Researcher: A glutamate lies among neighbouring acids at the edge of this site, on an archaeal PIN domain-containing protein.

The target is: MKLIKLERGKSNTNPACFIDSNVFLELELDQERADECEVFLNKVKSGLLKAVTTGFHIDRILIIMENYGKSPSDLKTFLSSLLSYKGLEVYLLSILDRISATRWMDELKLDLDDAIAYHVMKRLNIDTIVSYDRHFDSIKDITRLEPSQL

The starting minibinder is: MSKKSRYEERRRFTLEDVFNFLENAMSIARNISKEEALIALEILMEILKNQGETELLKIVEAEYEKVKKM

Predicted structure:
Amino acid sequence: MKLIKLERGKSNTNPACFIDSNVFLELELDQERADECEVFLNKVKSGLLKAVTTGFHIDRILIIMENYGKSPSDLKTFLSSLLSYKGLEVYLLSILDRISATRWMDELKLDLDDAIAYHVMKRLNIDTIVSYDRHFDSIKDITRLEPSQL
Amino acid sequence: MSKKSRYEERRRFTLEDVFNFLENAMSIARNISKEEALIALEILMEILKNQGETELLKIVEAEYEKVKKM
């Protein structure tokens, strides 16, 4: 688990949204919605929008990219690009964070990835997730937006 | 432009990208690990060389040498 410091602290103390892995994957796998993800992610890169994701979600992205046949060079390029982001914070999970997240798997019927996202959002007092996964639409204290809505 | 060419263009580093990367790498070198910062810079130089970004590569190489001397 790497600690990534993408901002100088004070501008990241209250991120506006959580970014789900599928947003990065649309761009990295050149899917149909890659253009709108690029527009959104460029706002995060420039610091216009402040956002968070987790080291777990980054690892999920890497595994999926590898399963799609992306080379080590492709993975290096993706990871290096994250160090160019001004508005992105990467939350590094403890074991206790993971234990706490399993509570939401039971209480909200979330899979592990979504439960971790929810847990971190509650810890950071963030109520907006950017994701194509409609599963969050049933979660009452969370607003789901797609990249084109920002 | 072909689909692969568009994909490759999206993955190219701009001058602003390099500047932001270098700020983060310097922060890593000062606050976390000089050795990890050097590895990140070496990987960026590899990427820029493969992309044919000769001028950006020179900028990163200069910063790499500064970090080595820290």
């Amino acid at each position: 688990m790497k600690l990534i410091k993408l901002e100088r602290g004070k501008s990241n103390t209250n991120p506006a949204c959580f970014i789900d892995s599928n947003v990065f994957l649309e761009l990295e796998l050149d899917q149909e919605r890659a253009d709108e993800c690029e527009v959104f992610l460029n706002k995060v890169k420039s610091g216009l929008l402040k956002a968070v994701t987790t080291g777990f979600h980054i690892d999920r992205i890497l595994i999926i990219m590898e399963n799609y046949g992306k080379s080590p060079s492709d993975l290096k390029t993706f990871l290096s690009s994250l160090l160019s982001y001004k508005g992105l914070e990467v939350y590094l999970l403890s074991i206790l964070d993971r234990i706490s997240a399993t509570r939401w798997m039971d209480e909200l019927k979330l899979d592990l990835d979504d439960a971790i996202a929810y847990h971190v959002m509650k810890r950071l007092n963030i109520d907006t997730i950017v994701s194509y996964d409609r599963h969050f639409d049933s979660i009452k204290d969370i607003t789901r937006l797609e990249p084109s809505q920002l | 432009m072909s689909k692969k060419s568009r994909y490759e263009e999206r993955r190219r580093f701009t001058l602003e990208d390099v500047f932001n990367f270098l700020e983060n790498a310097m922060s890593i070198a000062r606050n976390i690990s000089k050795e990890e910062a050097l590895i990140a810079l070496e990987i960026l130089m590899e990427i820029l060389k493969n992309q044919g970004e000769t001028e950006l590569l020179k900028i990163v190489e200069a910063e790499y040498e500064k970090v080595k001397k820290m």

How do they meet?

Modeller: Every structure and binding change here is computed, not measured. The binder's first helix presents arginines to the target's acidic E28, D30, D35 and E38. The following loop and second helix cover target S80 to S84, while the third helix meets target K76 and T77.

Researcher: What does Y7→F + R11→H do in the first helix?

Modeller: The mutant is predicted to bind worse. Without its hydroxyl, binder residue 7 loses a hydrogen bond to target K70, resting instead against M65, K70, D74 and T77. Histidine replaces arginine's salt bridge to target E28 with a hydrogen bond and gives up the bond to D74's backbone.

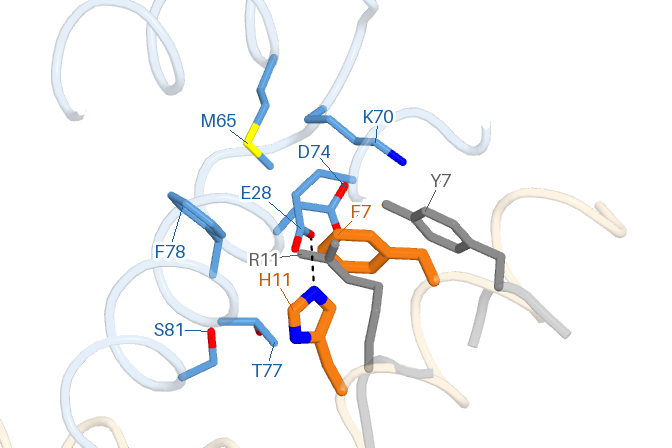
Y7→F + R11→H near target E28, K70 and D74, with old side chains gray, new ones orange and target residues blue. These views use one predicted model apiece and draw its polar contacts as dashes; the text counts only contacts that most of the models share.

Researcher: And R11→H alone?

Modeller: It is predicted to be harmless, though it isn't kept. Histidine hydrogen-bonds to target E28 and lies against T77, apparently an adequate substitute. That suggests the phenylalanine causes the previous loss, at least alongside histidine.

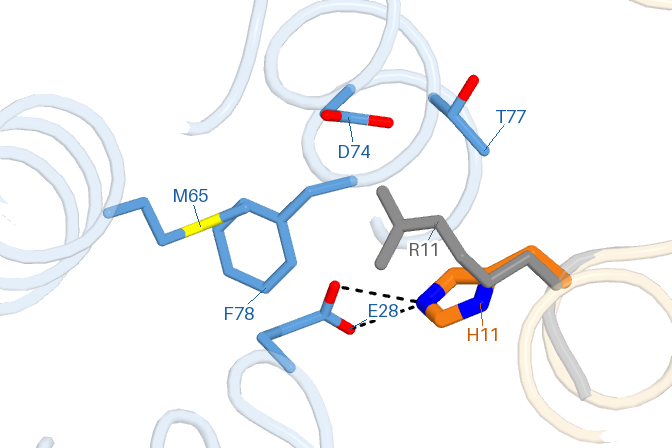
R11→H beside target E28, D74 and T77.

Researcher: How about F13→Y + D17→E?

Modeller: This is a far poorer predicted binder. In the binder's loop, F13 sits on target S80 and S81, which tyrosine only grazes. On the second helix, the longer glutamate loses aspartate's salt bridge to target K45 and the backbone hydrogen bond to S84. Either mutation could be responsible.

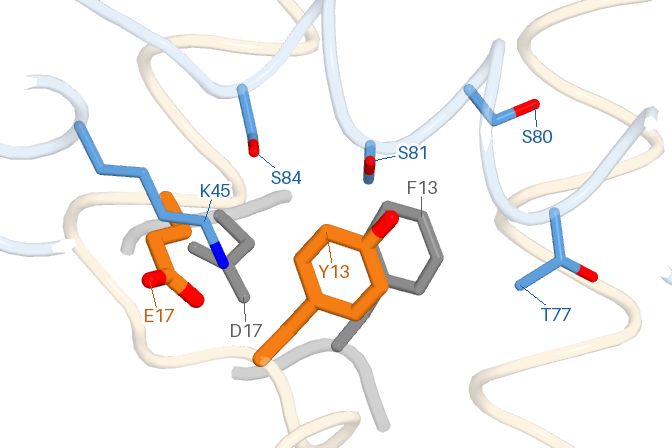
F13→Y + D17→E with target K45, S80, S81 and S84.

Researcher: What happens with N24→T, further along the second helix?

Modeller: It is predicted to bind better and becomes the working design. Threonine gives up asparagine's contact with target L6 but keeps the hydrogen bond to L83's backbone, nestles against that residue and adds a bond to M1's backbone. A short side chain with both hydroxyl and methyl seems to suit this spot.

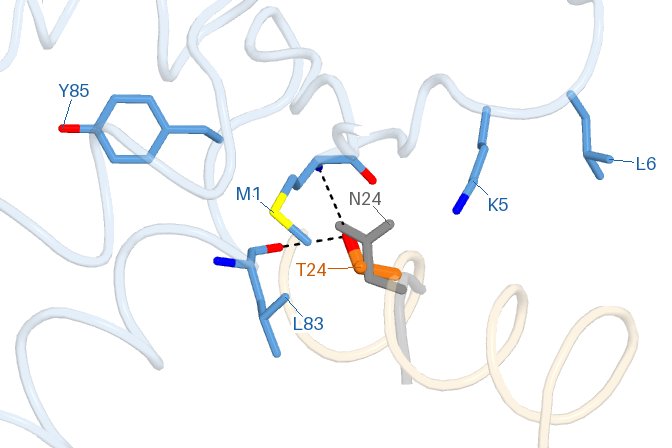
N24→T among target M1, L6 and L83.

Researcher: From there, F13→V + E46→Q?

Modeller: The pair is predicted to destabilize the complex greatly. It removes the ring lying on target S80 and S81, plus the third helix's charge that pairs with target K76. The mutant can't be placed reliably, so its contacts are unknown.

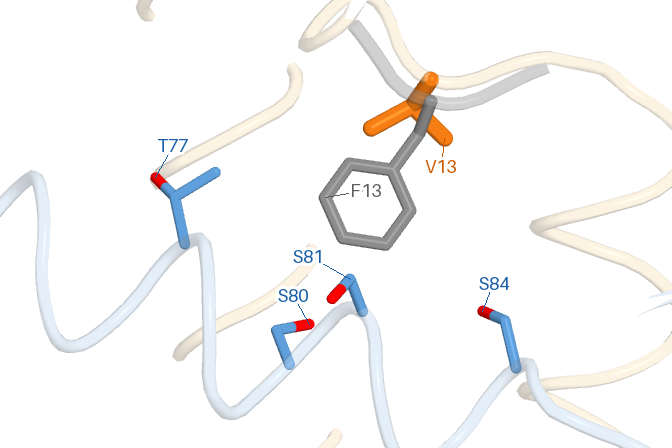
F13→V near target T77, S80 and S81.

Researcher: What about R10→Y + I47→Q?

Modeller: Predicted binding is much worse. Binder R10 forms salt bridges with target D30, D35 and E38, while binder I47 leans on target K76 and T77. Losing either the charge or the nonpolar contact could matter, but no dependable arrangement emerges to inspect.

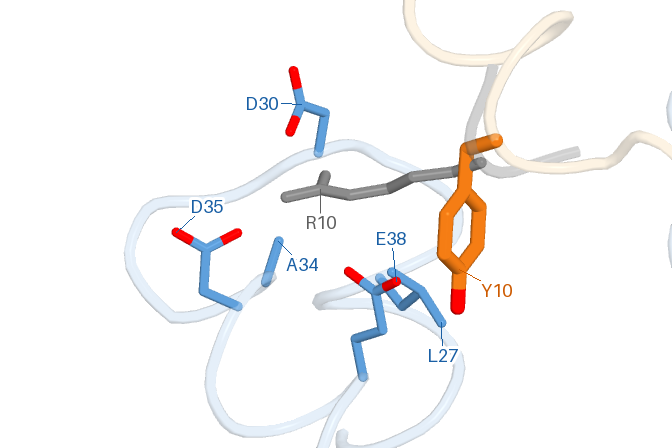
R10→Y facing target D30, D35 and E38.

Researcher: And L44→G, in the third helix?

Modeller: That is predicted to be harmful. Neither residue makes lasting contact with the target, yet binder D17 and T24 lose their hydrogen bonds to target S84 and M1, respectively. Flexible glycine may weaken the helix and the fold supporting the interface.

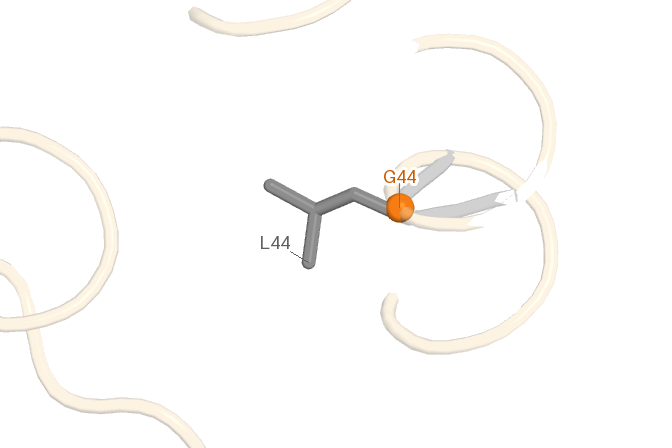
L44→G, with no target residue near enough to draw.

Researcher: How does F21→R fare?

Modeller: It is predicted to bind far worse. This second-helix phenylalanine covers target S80 and L83. Arginine probably puts charge where a nonpolar face fits, although the mutant's placement is too uncertain to confirm that.

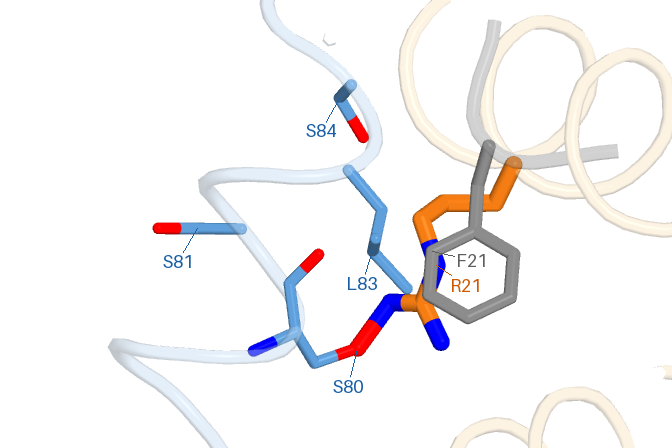
F21→R beside target S80 and L83.

Researcher: What does R10→I do?

Modeller: It is predicted to be very harmful. Isoleucine touches target L27 but cannot form the salt bridges to D30, D35 and E38. As a lone mutation, it suggests that this acidic cluster needs a positive partner.

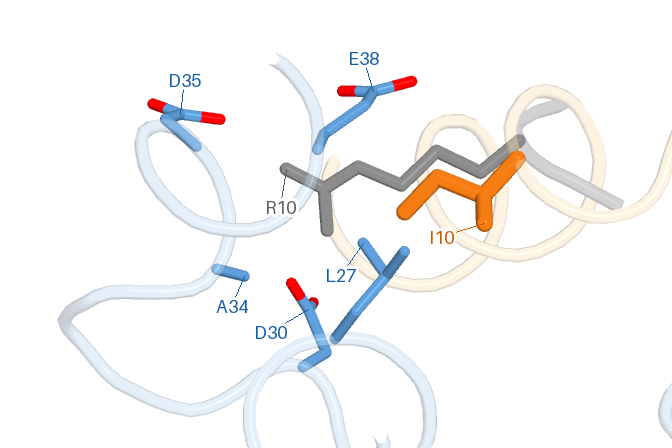
R10→I with target L27, D30, D35 and E38.

Researcher: And D17→S?

Modeller: Predicted binding is about the same, and the working design keeps aspartate. Serine loses the salt bridge to target K45 and only brushes S84, so this charge pair appears much more dispensable than those of binder R10.

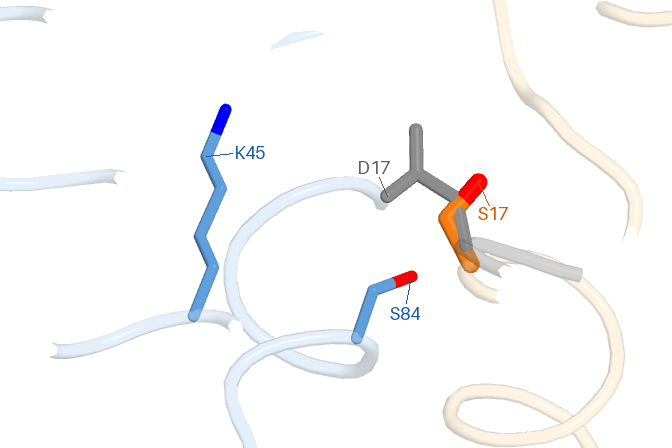
D17→S near target K45 and S84.

Researcher: What comes of Y7→F + N20→Q?

Modeller: A poorer predicted binder. In the working design, Y7 only skims the target, whereas phenylalanine settles against target D30. On the second helix, glutamine keeps asparagine's contacts with target S84 and K86 but loses the hydrogen bond to S84's backbone, perhaps through its extra length. The two effects can't be separated.

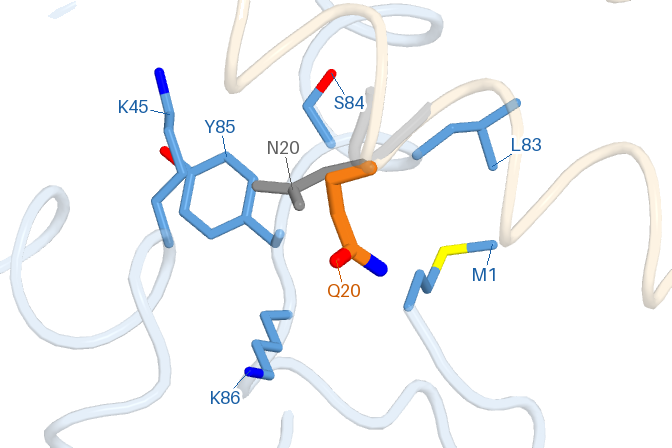
N20→Q beside target S84 and K86.

Researcher: How about D17→E + T24→I?

Modeller: Together they are predicted to destabilize the complex severely. Glutamate retains the salt bridge to target K45 this time, but the hydrogen bond to S84 goes. Isoleucine has no hydroxyl and loses threonine's bonds to the target backbone at M1 and L83. Both losses may contribute.

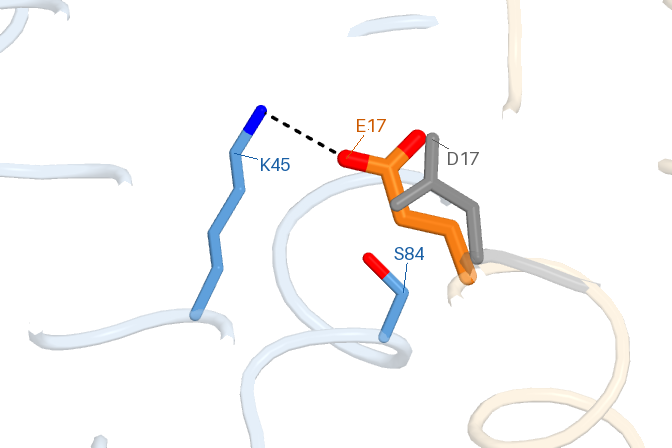
D17→E with target K45 and S84.

Researcher: And R10→I + N20→R?

Modeller: This mutant is predicted to bind much worse. Isoleucine rests on target L27 and E38, again without salt bridges, and a new bridge from binder R6 to target E38 apparently can't compensate. Binder R20 touches target S46 and S84 but lacks asparagine's hydrogen bond.

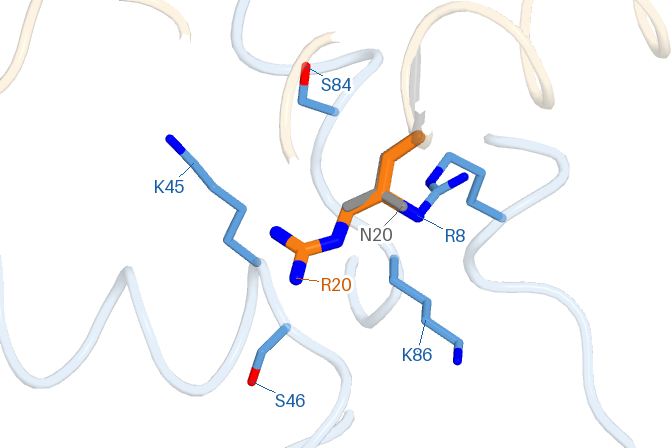
N20→R among target S46, S84 and K86.

Researcher: What about F13→S?

Modeller: It is predicted to be highly damaging, leaving no trustworthy bound arrangement. Small, polar serine presumably can't replace the broad surface that the ring lays over target S80 and S81.

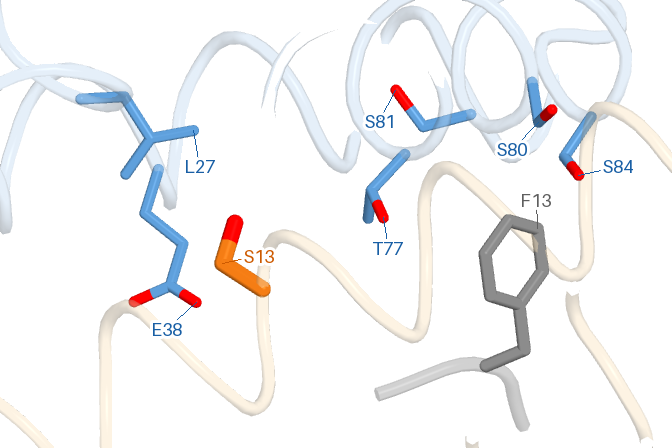
F13→S, overlaid on the earlier design's pose, near target S80 and S81.

Researcher: And K3→N, early in the first helix?

Modeller: It is predicted to be harmless, but isn't adopted. Lysine lies against target D30 and asparagine hardly reaches it, so that contact seems to add little.

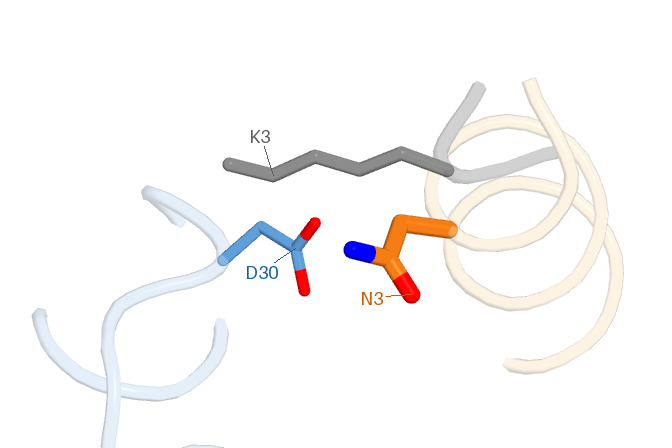
K3→N beside target D30.

Researcher: How does F13→L fare?

Modeller: It is a much poorer predicted binder, with no reliable placement. Leucine is nonpolar too, so greasiness alone seems insufficient. Target S80 and S81 probably favor phenylalanine's size and flat shape.

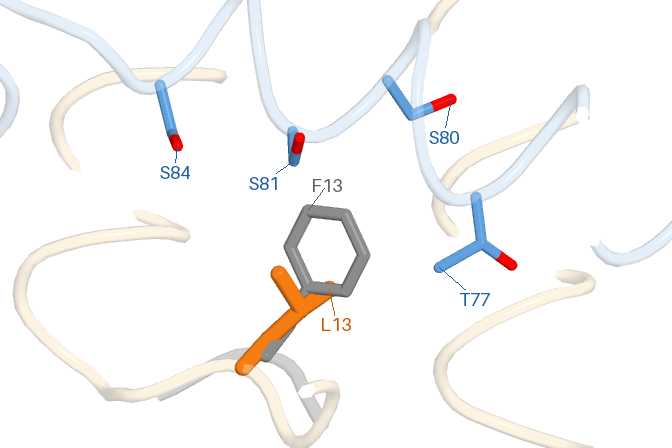
F13→L near target S80, S81 and S84.

Researcher: What does Y7→W + R11→H do?

Modeller: It is predicted to stabilize the complex, and both mutations enter the working design. Where tyrosine makes only glancing contact, tryptophan presses against target E28, D74 and T77, with hydrogen bonds to E28's side chain and backbone. Histidine again trades the salt bridge to target E28 for a hydrogen bond. Since R11→H alone changes little in the starting design, the larger ring plausibly supplies the gain, but no mutant isolates it.

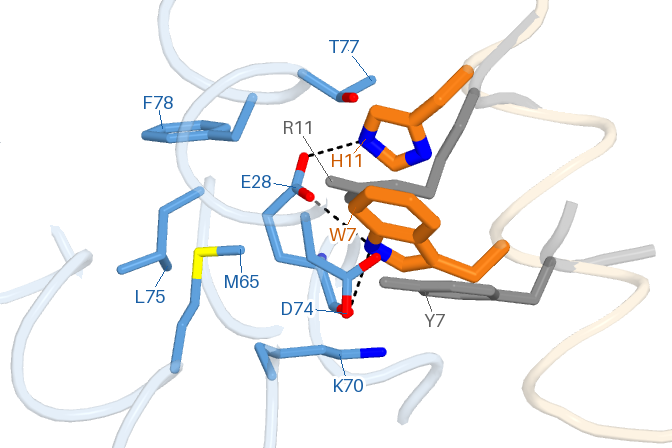
Y7→W + R11→H among target E28, D74 and T77.

Researcher: And T24→V?

Modeller: It is predicted to bind worse. Valine has nearly threonine's shape, with a methyl replacing the hydroxyl, and the hydrogen bonds to the target backbone at M1 and L83 disappear. That points to the hydroxyl as the useful feature.

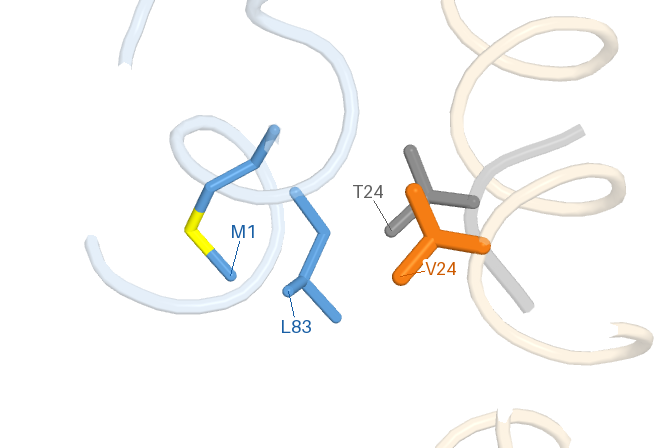
T24→V beside target M1 and L83.

Researcher: What about K3→A + T54→D?

Modeller: Predicted binding is essentially unchanged, and neither is kept. Binder K3 now only grazes target L29 and D30, so alanine has little to lose. Position 54, on the binder's fourth helix, has no persistent target contact either way.

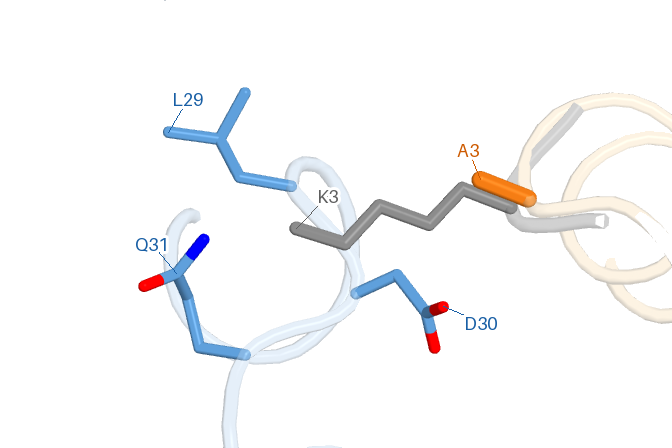
K3→A near target L29, D30 and Q31.

Researcher: Which design comes out best overall?

Modeller: The one carrying Y7→W + R11→H + N24→T. It is predicted to bind far better than the start, with a confidently modelled interface.

Its sequence is: MSKKSRWEERHRFTLEDVFNFLETAMSIARNISKEEALIALEILMEILKNQGETELLKIVEAEYEKVKKM

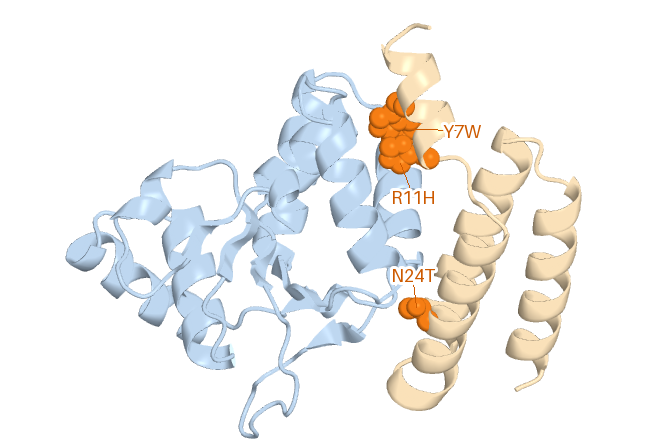
The whole final complex, with the target pale blue, the binder pale orange and side chains differing from the start as orange spheres.

Researcher: So what does this target want from a binder?

Modeller: The predictions favor arginine at binder position 10, facing target D30, D35 and E38, and phenylalanines at binder positions 13 and 21, covering the target helix around S80. They favor the binder's W7 with H11 against target E28 and T77. They also favor short polar side chains that reach the target's backbone: threonine at binder position 24 and, less certainly, asparagine at 20.

Binder position 3 looks tolerant, and 17 accepts serine, although both mutants with glutamate there fare badly alongside other mutations. The predictions argue against removing the binder's charge at 10, replacing either of those phenylalanines, losing the hydroxyl at 24 or putting glycine into the helix at 44.